# Replacements in a minibinder against enterobactin synthase component D

## The starting design

The starting design is a 63-residue minibinder directed at enterobactin synthase component D from Xanthomonas.

Target sequence: MQIATGNAREPIWPKTAVGSISHTHRLAMSAVAPADRWRGIGIDLEHLADPDAQAALRARVVNASELALLQTLHDAGDATLDALLTLVFSAKESLFKASFAVVGRYFDFSAEQVTGVNVAAGCLQLRLCESLCPSLPADHLCPVGFGWVDPQTVVTYRVW

Starting binder: FFPNARKLTKSEKKEGEKMKKLFIKMIKESLPDIEEIEVLDFQAIEENSVPILLAKIELKKKN

Predicted starting complex, target first:
Amino acid sequence: MQIATGNAREPIWPKTAVGSISHTHRLAMSAVAPADRWRGIGIDLEHLADPDAQAALRARVVNASELALLQTLHDAGDATLDALLTLVFSAKESLFKASFAVVGRYFDFSAEQVTGVNVAAGCLQLRLCESLCPSLPADHLCPVGFGWVDPQTVVTYRVW
Amino acid sequence: FFPNARKLTKSEKKEGEKMKKLFIKMIKESLPDIEEIEVLDFQAIEENSVPILLAKIELKKKN
């Protein structure tokens, strides 16, 4: 599992804003929103991994029920399975980054369940499998937005 | 980038220009090997009638 250590290198945002930054080798994306309306924001930028890296990531990131959902979307022609797995990984990273300042502790990918993906609308739904803090109880529904920066690079964001 | 993104309003473009220096500073602090930074695009997304500003930034390494 790749653990996000963003707090050690997290930029200092103006007090009026919540923000997040993510980067690959050649590209960065940043998101910012008003702090008086939002508790946190996470953005995550992921390049599609080679098949061996994807297989290892798949074992860590999704359970069998989630994989079955992604397989159904793939079979329907909505996206490739590699893209869907990368998307879910990125979405769970965005949720982690958006919530970490309030939650204050690490939680694993198994704390989050993907329950739906609308590829055309660029929205995916995560459900919490455990209570992370009083404002993020078990079964809370967490929409995550997503899009494509280029054919090999997905970006996700979560604001709450 | 995002299917639900829209163009920035005039006031959002003004806010984005203020944030450019901050974005550049933060990226250089996180990635000291980067020689040049170019902001390629800004977009806005509406969440509960509140805009979220997004920047796409190209990174160029030293070589």
């Amino acid at each position: 599992m790749q653990i996000a250590t963003g707090n050690a290198r997290e930029p200092i945002w103006p007090k009026t804003a919540v923000g997040s930054i993510s980067h690959t080798h050649r590209l960065a994306m940043s998101a910012v929103a008003p702090a008086d309306r939002w508790r946190g924001i996470g953005i995550d930028l992921e390049h599609l991994a080679d098949p061996d890296a994807q297989a290892a990531l798949r074992a860590r990131v999704v359970n069998a029920s989630e994989l079955a959902l992604l397989q159904t979307l793939h079979d329907a022609g909505d996206a490739t399975l590699d893209a869907l797995l990368t998307l879910v990984f990125s979405a769970k990273e965005s949720l982690f980054k958006a919530s970490f300042a309030v939650v204050g502790r690490y939680f694993d990918f198994s704390a989050e369940q993907v329950t739906g993906v609308n590829v055309a609308a660029g929205c995916l739904q995560l459900r919490l499998c455990e209570s992370l803090c009083p404002s993020l109880p078990a079964d809370h529904l967490c929409p995550v937005g997503f899009g494509w920066v280029d054919p090999q690079t997905v970006v996700t964001y979560r604001v709450w | 980038f995002f299917p639900n993104a829209r163009k920035l309003t005039k006031s959002e473009k003004k806010e984005g220009e203020k944030m450019k220096k901050l974005f550049i500073k933060m990226i250089k602090e996180s990635l000291p090997d980067i020689e040049e930074i170019e902001v390629l695009d800004f977009q806005a997304i509406e969440e509960n009638s509140v805009p979220i500003l997004l920047a796409k930034i190209e990174l160029k390494k030293k070589n």

Every structure and outcome here comes from a model's prediction of the interface, and none is measured.

The binder's second strand pairs with the target's edge, with Leu53, Ala55, Ile57 and Leu59 making backbone hydrogen bonds to target Val32, Ser30, Ala28 and Arg26. Its helix covers target Trp13, Ile21 and Val32. Binder Phe2, Ile45 and Glu47 meet target Tyr157.

## Candidate 1: I45Y

I45Y makes the design less likely to bind, by the model. Binder Ile45, in the first strand, rests against target Tyr157, whereas the tyrosine variant cannot be placed reliably. The larger ring may fit poorly there. The starting design remains the incumbent, the best design so far.

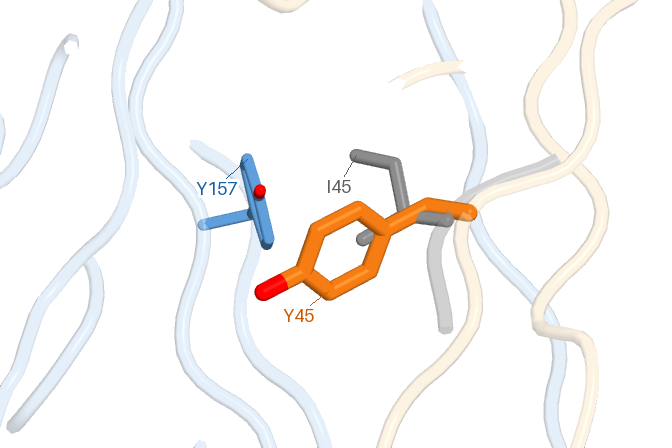
I45Y beside target Tyr157, with the old side chain gray, the new one orange and the target blue. In every panel, a dashed line is a polar contact in that particular model; a bond that most other predictions lack is treated as absent in the text.

## Candidate 2: P3V

With P3V, the predicted chance of binding is about the same. Binder Pro3 lies in the N-terminal loop against target Ala121 and Gly122, while valine only grazes Ala120 and Ala121. That packing seems to contribute little, and proline stays.

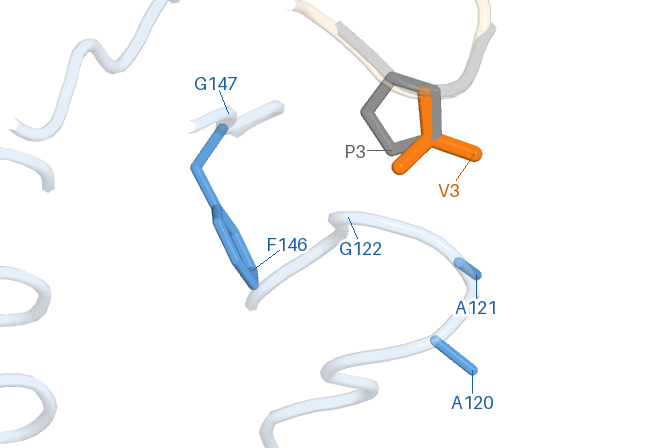
P3V with target Ala120, Ala121 and Gly122.

## Candidate 3: F1I, M19I, F23V, F42P

Together, F1I, M19I, F23V and F42P leave the design about as likely to bind, by the model. Binder residue 1 trades contact with target Met29 and a backbone hydrogen bond to Trp148 for packing against Gly147 and Val149. In the helix, Ile19 keeps target Val32 while Val23 loses it. Binder position 42 has no lasting target contact either way. The set is tolerated but not kept.

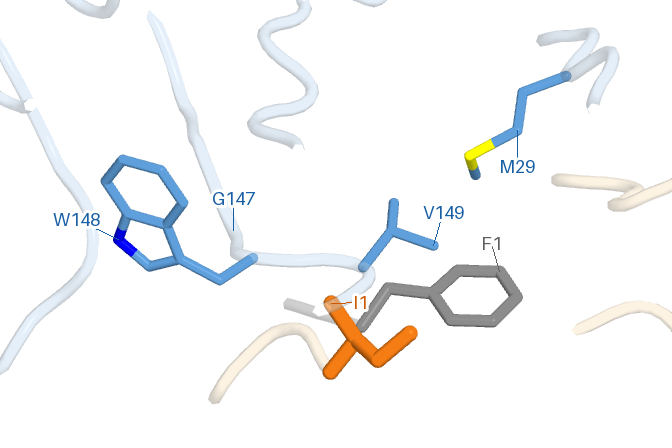
F1I with target Met29, Gly147, Trp148 and Val149.

## Candidate 4: F23L

The model finds F23L about as likely to bind as the incumbent. Leucine preserves this helix position's contacts with target Trp13 and Ser30 but loses Val32, suggesting that an aromatic ring is dispensable here. The incumbent is unchanged.

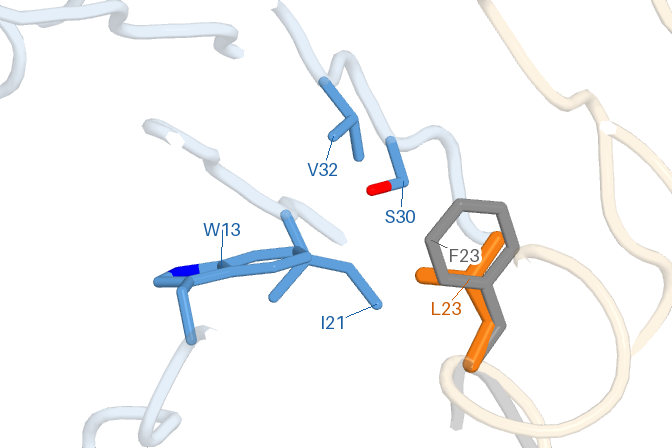
F23L among target Trp13, Ile21, Ser30 and Val32.

## Candidate 5: L31K

L31K is far more likely to bind, by the model, and becomes the incumbent. Both residues lie against target His23 from the loop after the helix. The helix contacts shift: binder Met19 gains target Trp13, Phe23 and Met26 lose it, and Phe23 reaches target Ile21 and Ala28. Lysine can pack with its carbon chain while leaving its charge in water, which may let the helix settle better. The local contact alone does not explain so large a gain.

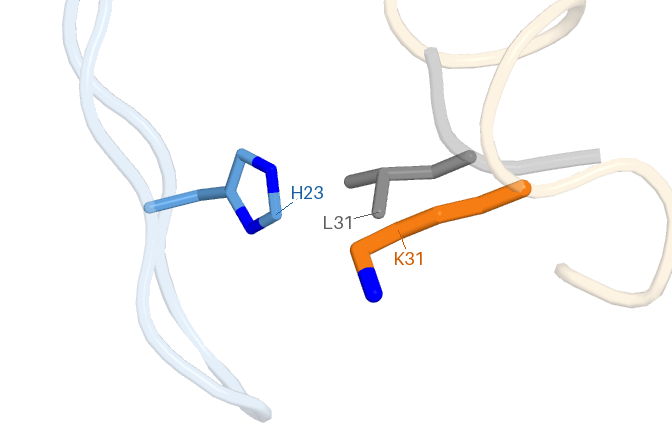
L31K next to target His23.

## Candidate 6: L59I

Binding becomes much less likely in the model with L59I. Binder Leu59, at the end of the second strand, nestles against target Arg26, Leu27 and Ala28, but the variant has no dependable placement. Isoleucine branches closer to the backbone and may be the wrong shape for this site. Leucine stays.

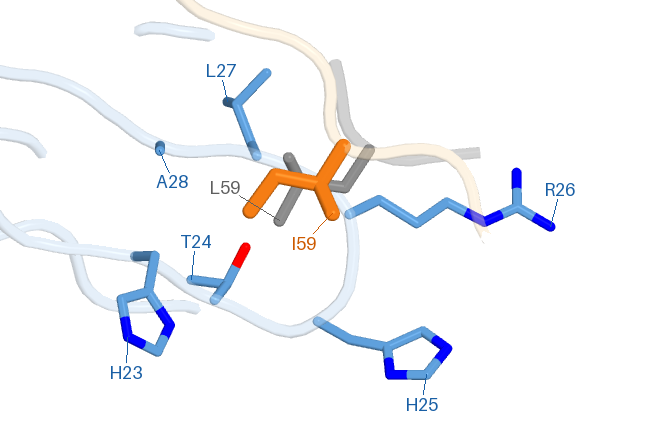
L59I along target His23 through Ala28.

## Candidate 7: E47K

E47K lowers the predicted likelihood of binding and is dropped. Lysine at this first-strand position still touches target Trp38 and Val159 but loses glutamate's packing and hydrogen bond with Tyr157. Its side chain cannot accept a hydrogen bond from the tyrosine hydroxyl, a plausible reason for the decline.

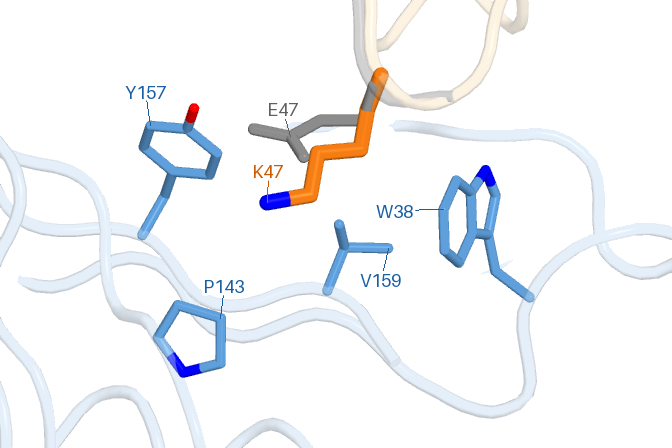
E47K with target Trp38, Tyr157 and Val159.

## Candidate 8: M19K, F23T, M26K, K31L

The combination of M19K, F23T, M26K and K31L is less likely to bind, by the model. The three helix positions turn polar and give up contacts that include target Trp13, Pro14, Ile21 and Ala28. Thinner hydrophobic cover could be responsible, but so could undoing Lys31. The incumbent holds.

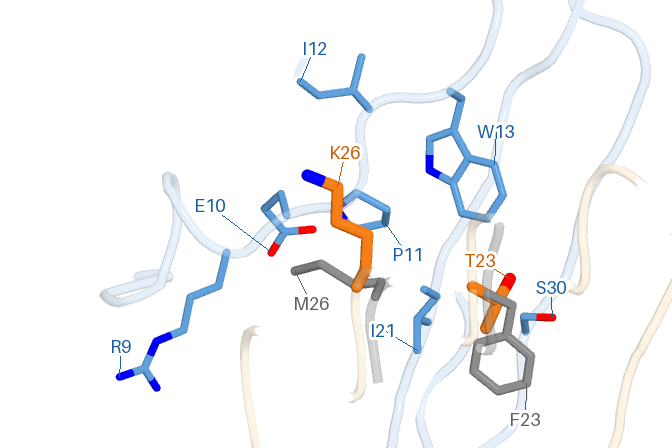
F23T and M26K near target Pro11, Trp13, Ile21 and Ser30.

## Candidate 9: L53Y

By the model, L53Y is far less likely to bind. Tyrosine keeps the second strand's backbone hydrogen bond to target Val32 but loses leucine's packing against it. Binder Met19 also leaves target Trp13 and Pro14, so the bulky ring may be displacing the helix. Leu53 is retained.

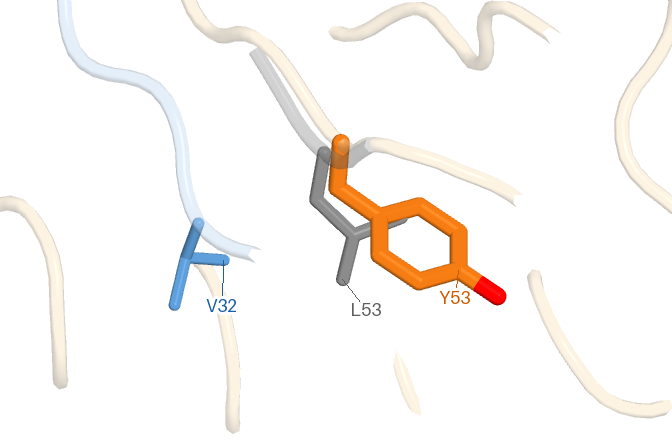
L53Y beside target Val32.

## Candidate 10: M19F, L53E, L54P, K56R

M19F, L53E, L54P and K56R together make binding much less likely in the model. The binder adopts a different pose, where Glu53 forms a salt bridge with target Lys97, and Arg56 with target Glu93 and Glu112. The backbone bond to target Val32 is gone. Proline lacks an amide hydrogen and may disrupt the strand, though its effect is not isolated. The set is discarded.

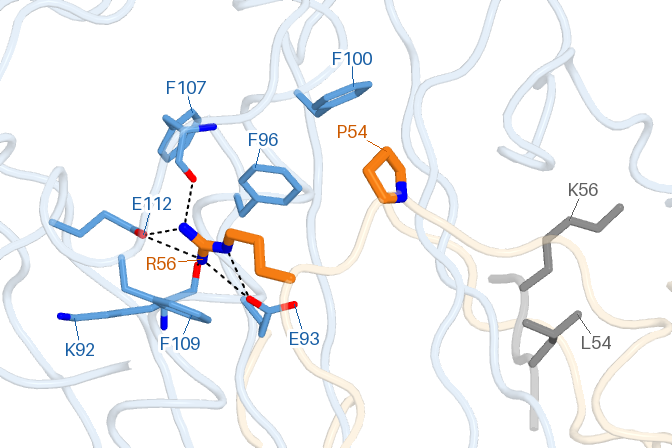
K56R and L54P near target Glu93, Phe96 and Glu112, with the old binder laid onto the new pose.

## Candidate 11: I27A

After I27A, the design is predicted to be far less likely to bind. Binder Ile27 reaches from the helix to target His23 and Ala28, whereas alanine merely brushes Ile21. Neighbouring helix contacts also rearrange, suggesting that bulk here seats the helix. Isoleucine stays.

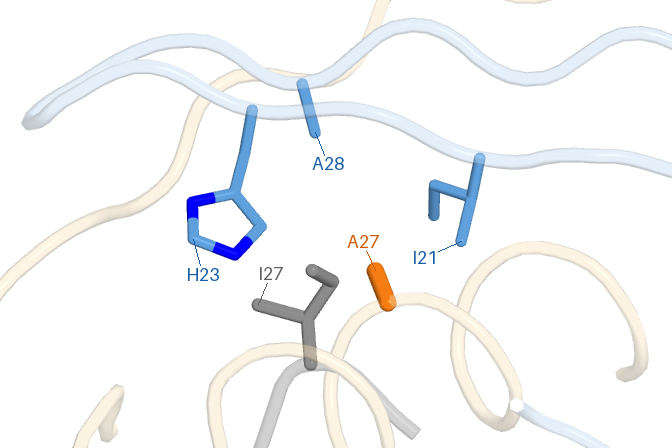
I27A with target Ile21, His23 and Ala28.

## Candidate 12: L54N

The modelled chance of binding falls sharply with L54N. Binder Leu54 sits against target Ala31 in the middle of the paired strand, and the variant yields no trustworthy pose. A polar amide probably suits this nonpolar spot poorly. The replacement is rejected.

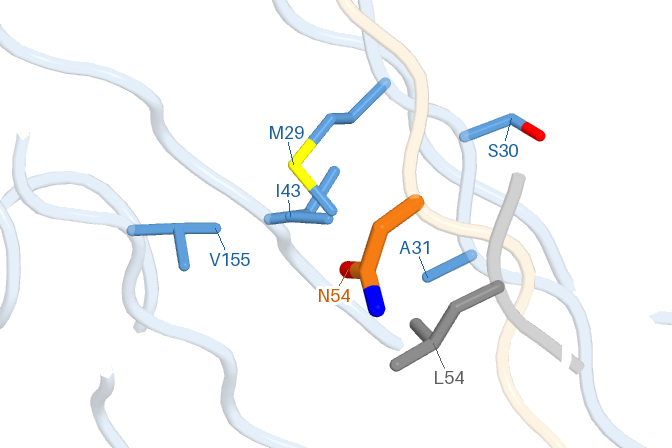
L54N laid onto the earlier design's pose, near target Met29, Ala31, Ile43 and Val155.

## Candidate 13: F23L, K31L, K56R, E58K

With F23L, K31L, K56R and E58K, the design is less likely to bind, by the model. Binder Leu23 and Met26 touch target Trp13, recalling the starting arrangement. On the strand, Arg56 meets target Leu27 instead of Met29 and Val149, and position 58 stays peripheral. The result fits a benefit from Lys31 without isolating it, and the incumbent stands.

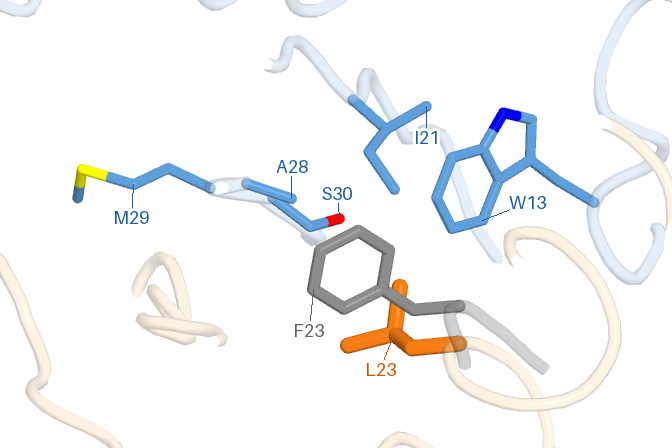
F23L with target Trp13, Ile21, Ala28, Met29 and Ser30.

## Candidate 14: K61Y

The model rates K61Y more likely to bind. Binder Lys61, in the C-terminal loop, has no persistent target contact. Tyrosine lies against target His25 and hydrogen bonds to its backbone, apparently extending the interface past the strand's end. The new incumbent carries Lys31 and Tyr61.

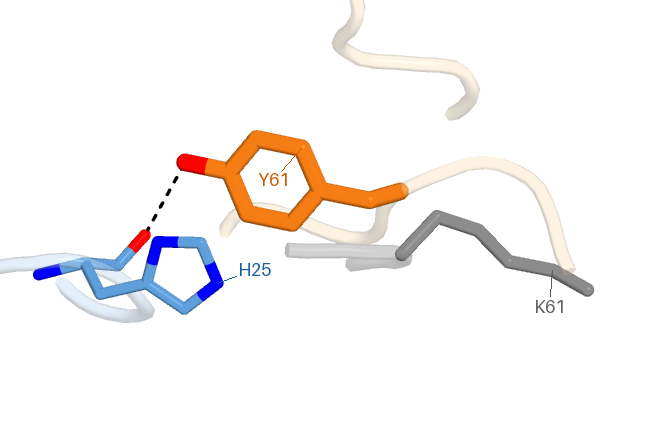
K61Y beside target His25.

## Candidate 15: L59I

On the Tyr61 incumbent, L59I is again far less likely to bind, by the model. This time a pose is available: isoleucine keeps its packing and backbone bond with target Arg26 but loses Leu27 and Ala28. Side-chain shape therefore seems to matter beyond hydrophobicity, and Leu59 stays.

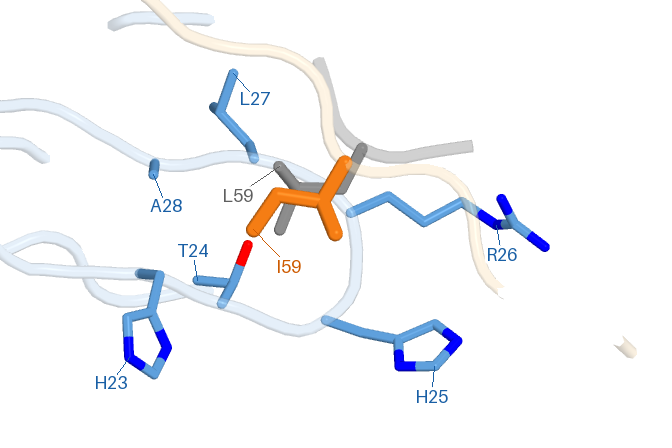
L59I with target Arg26, Leu27, Ala28 and the preceding residues.

## Candidate 16: F23V, S30K, L54I, I57Y

F23V, S30K, L54I and I57Y jointly make the design more likely to bind, by the model, and all are kept. On the strand, binder Tyr57 retains the backbone bond to target Ala28, adds packing against Met29 and Ser30, and hydrogen bonds to that serine. Binder Ile54 preserves contact with target Ala31. In the helix, Lys30 gains a hydrogen bond to the backbone of target Arg9, and Val23 touches target Trp13, Ile21 and Ser30. The added contacts may explain the gain, but no single replacement can be credited.

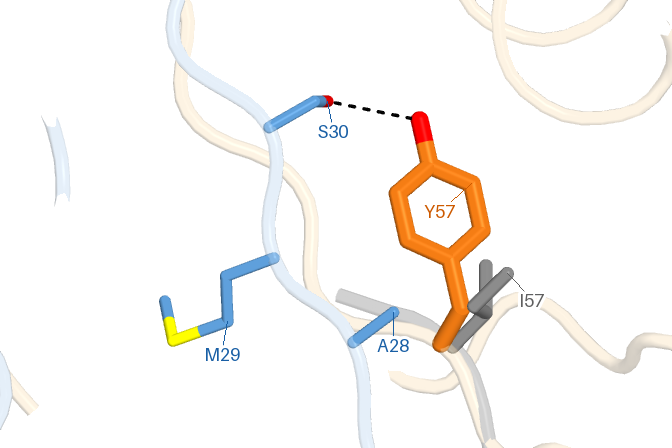
I57Y against target Ala28, Met29 and Ser30.

## The final design

Candidate 16 is the best overall, carrying F23V, S30K, L31K, L54I, I57Y and K61Y. The model places it confidently and finds it far more likely to bind than the start.

Final binder: FFPNARKLTKSEKKEGEKMKKLVIKMIKEKKPDIEEIEVLDFQAIEENSVPILIAKYELKYKN

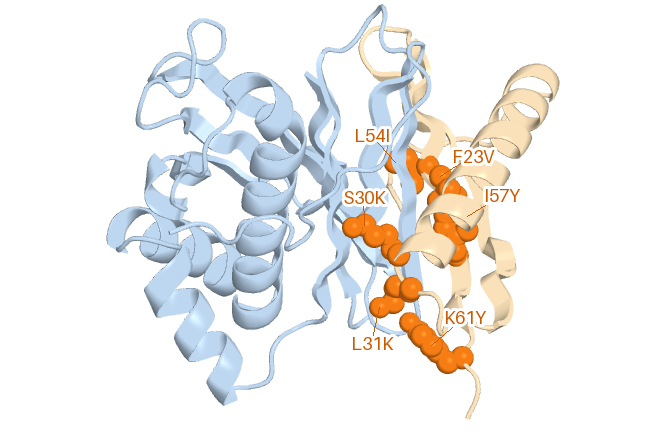
The final complex, with the target pale blue, the binder pale orange and the side chains that differ from the start as orange spheres.

## What this target wants

The predictions favor a binder strand paired with target Arg26 through Val32 and fitted with closely matching side chains: leucine at binder positions 53 and 59, and leucine or isoleucine at 54. They also favor a hydrophobic helix face over target Trp13 and Ile21. There, binder Ile27 needs its bulk, while position 23 tolerates phenylalanine, leucine or, alongside other replacements, valine.

Around this core, the model prefers side chains that combine packing with a polar tip: binder Lys31 at target His23, Tyr61 at target His25, and Glu47 at target Tyr157. Binder Lys30 and Tyr57 are supported only as part of a group.

The predictions argue against tyrosine at binder position 45 or 53, lysine at 47, alanine at 27, asparagine at 54 and isoleucine at 59. Grouped replacements also caution against a polar helix face and proline in the paired strand.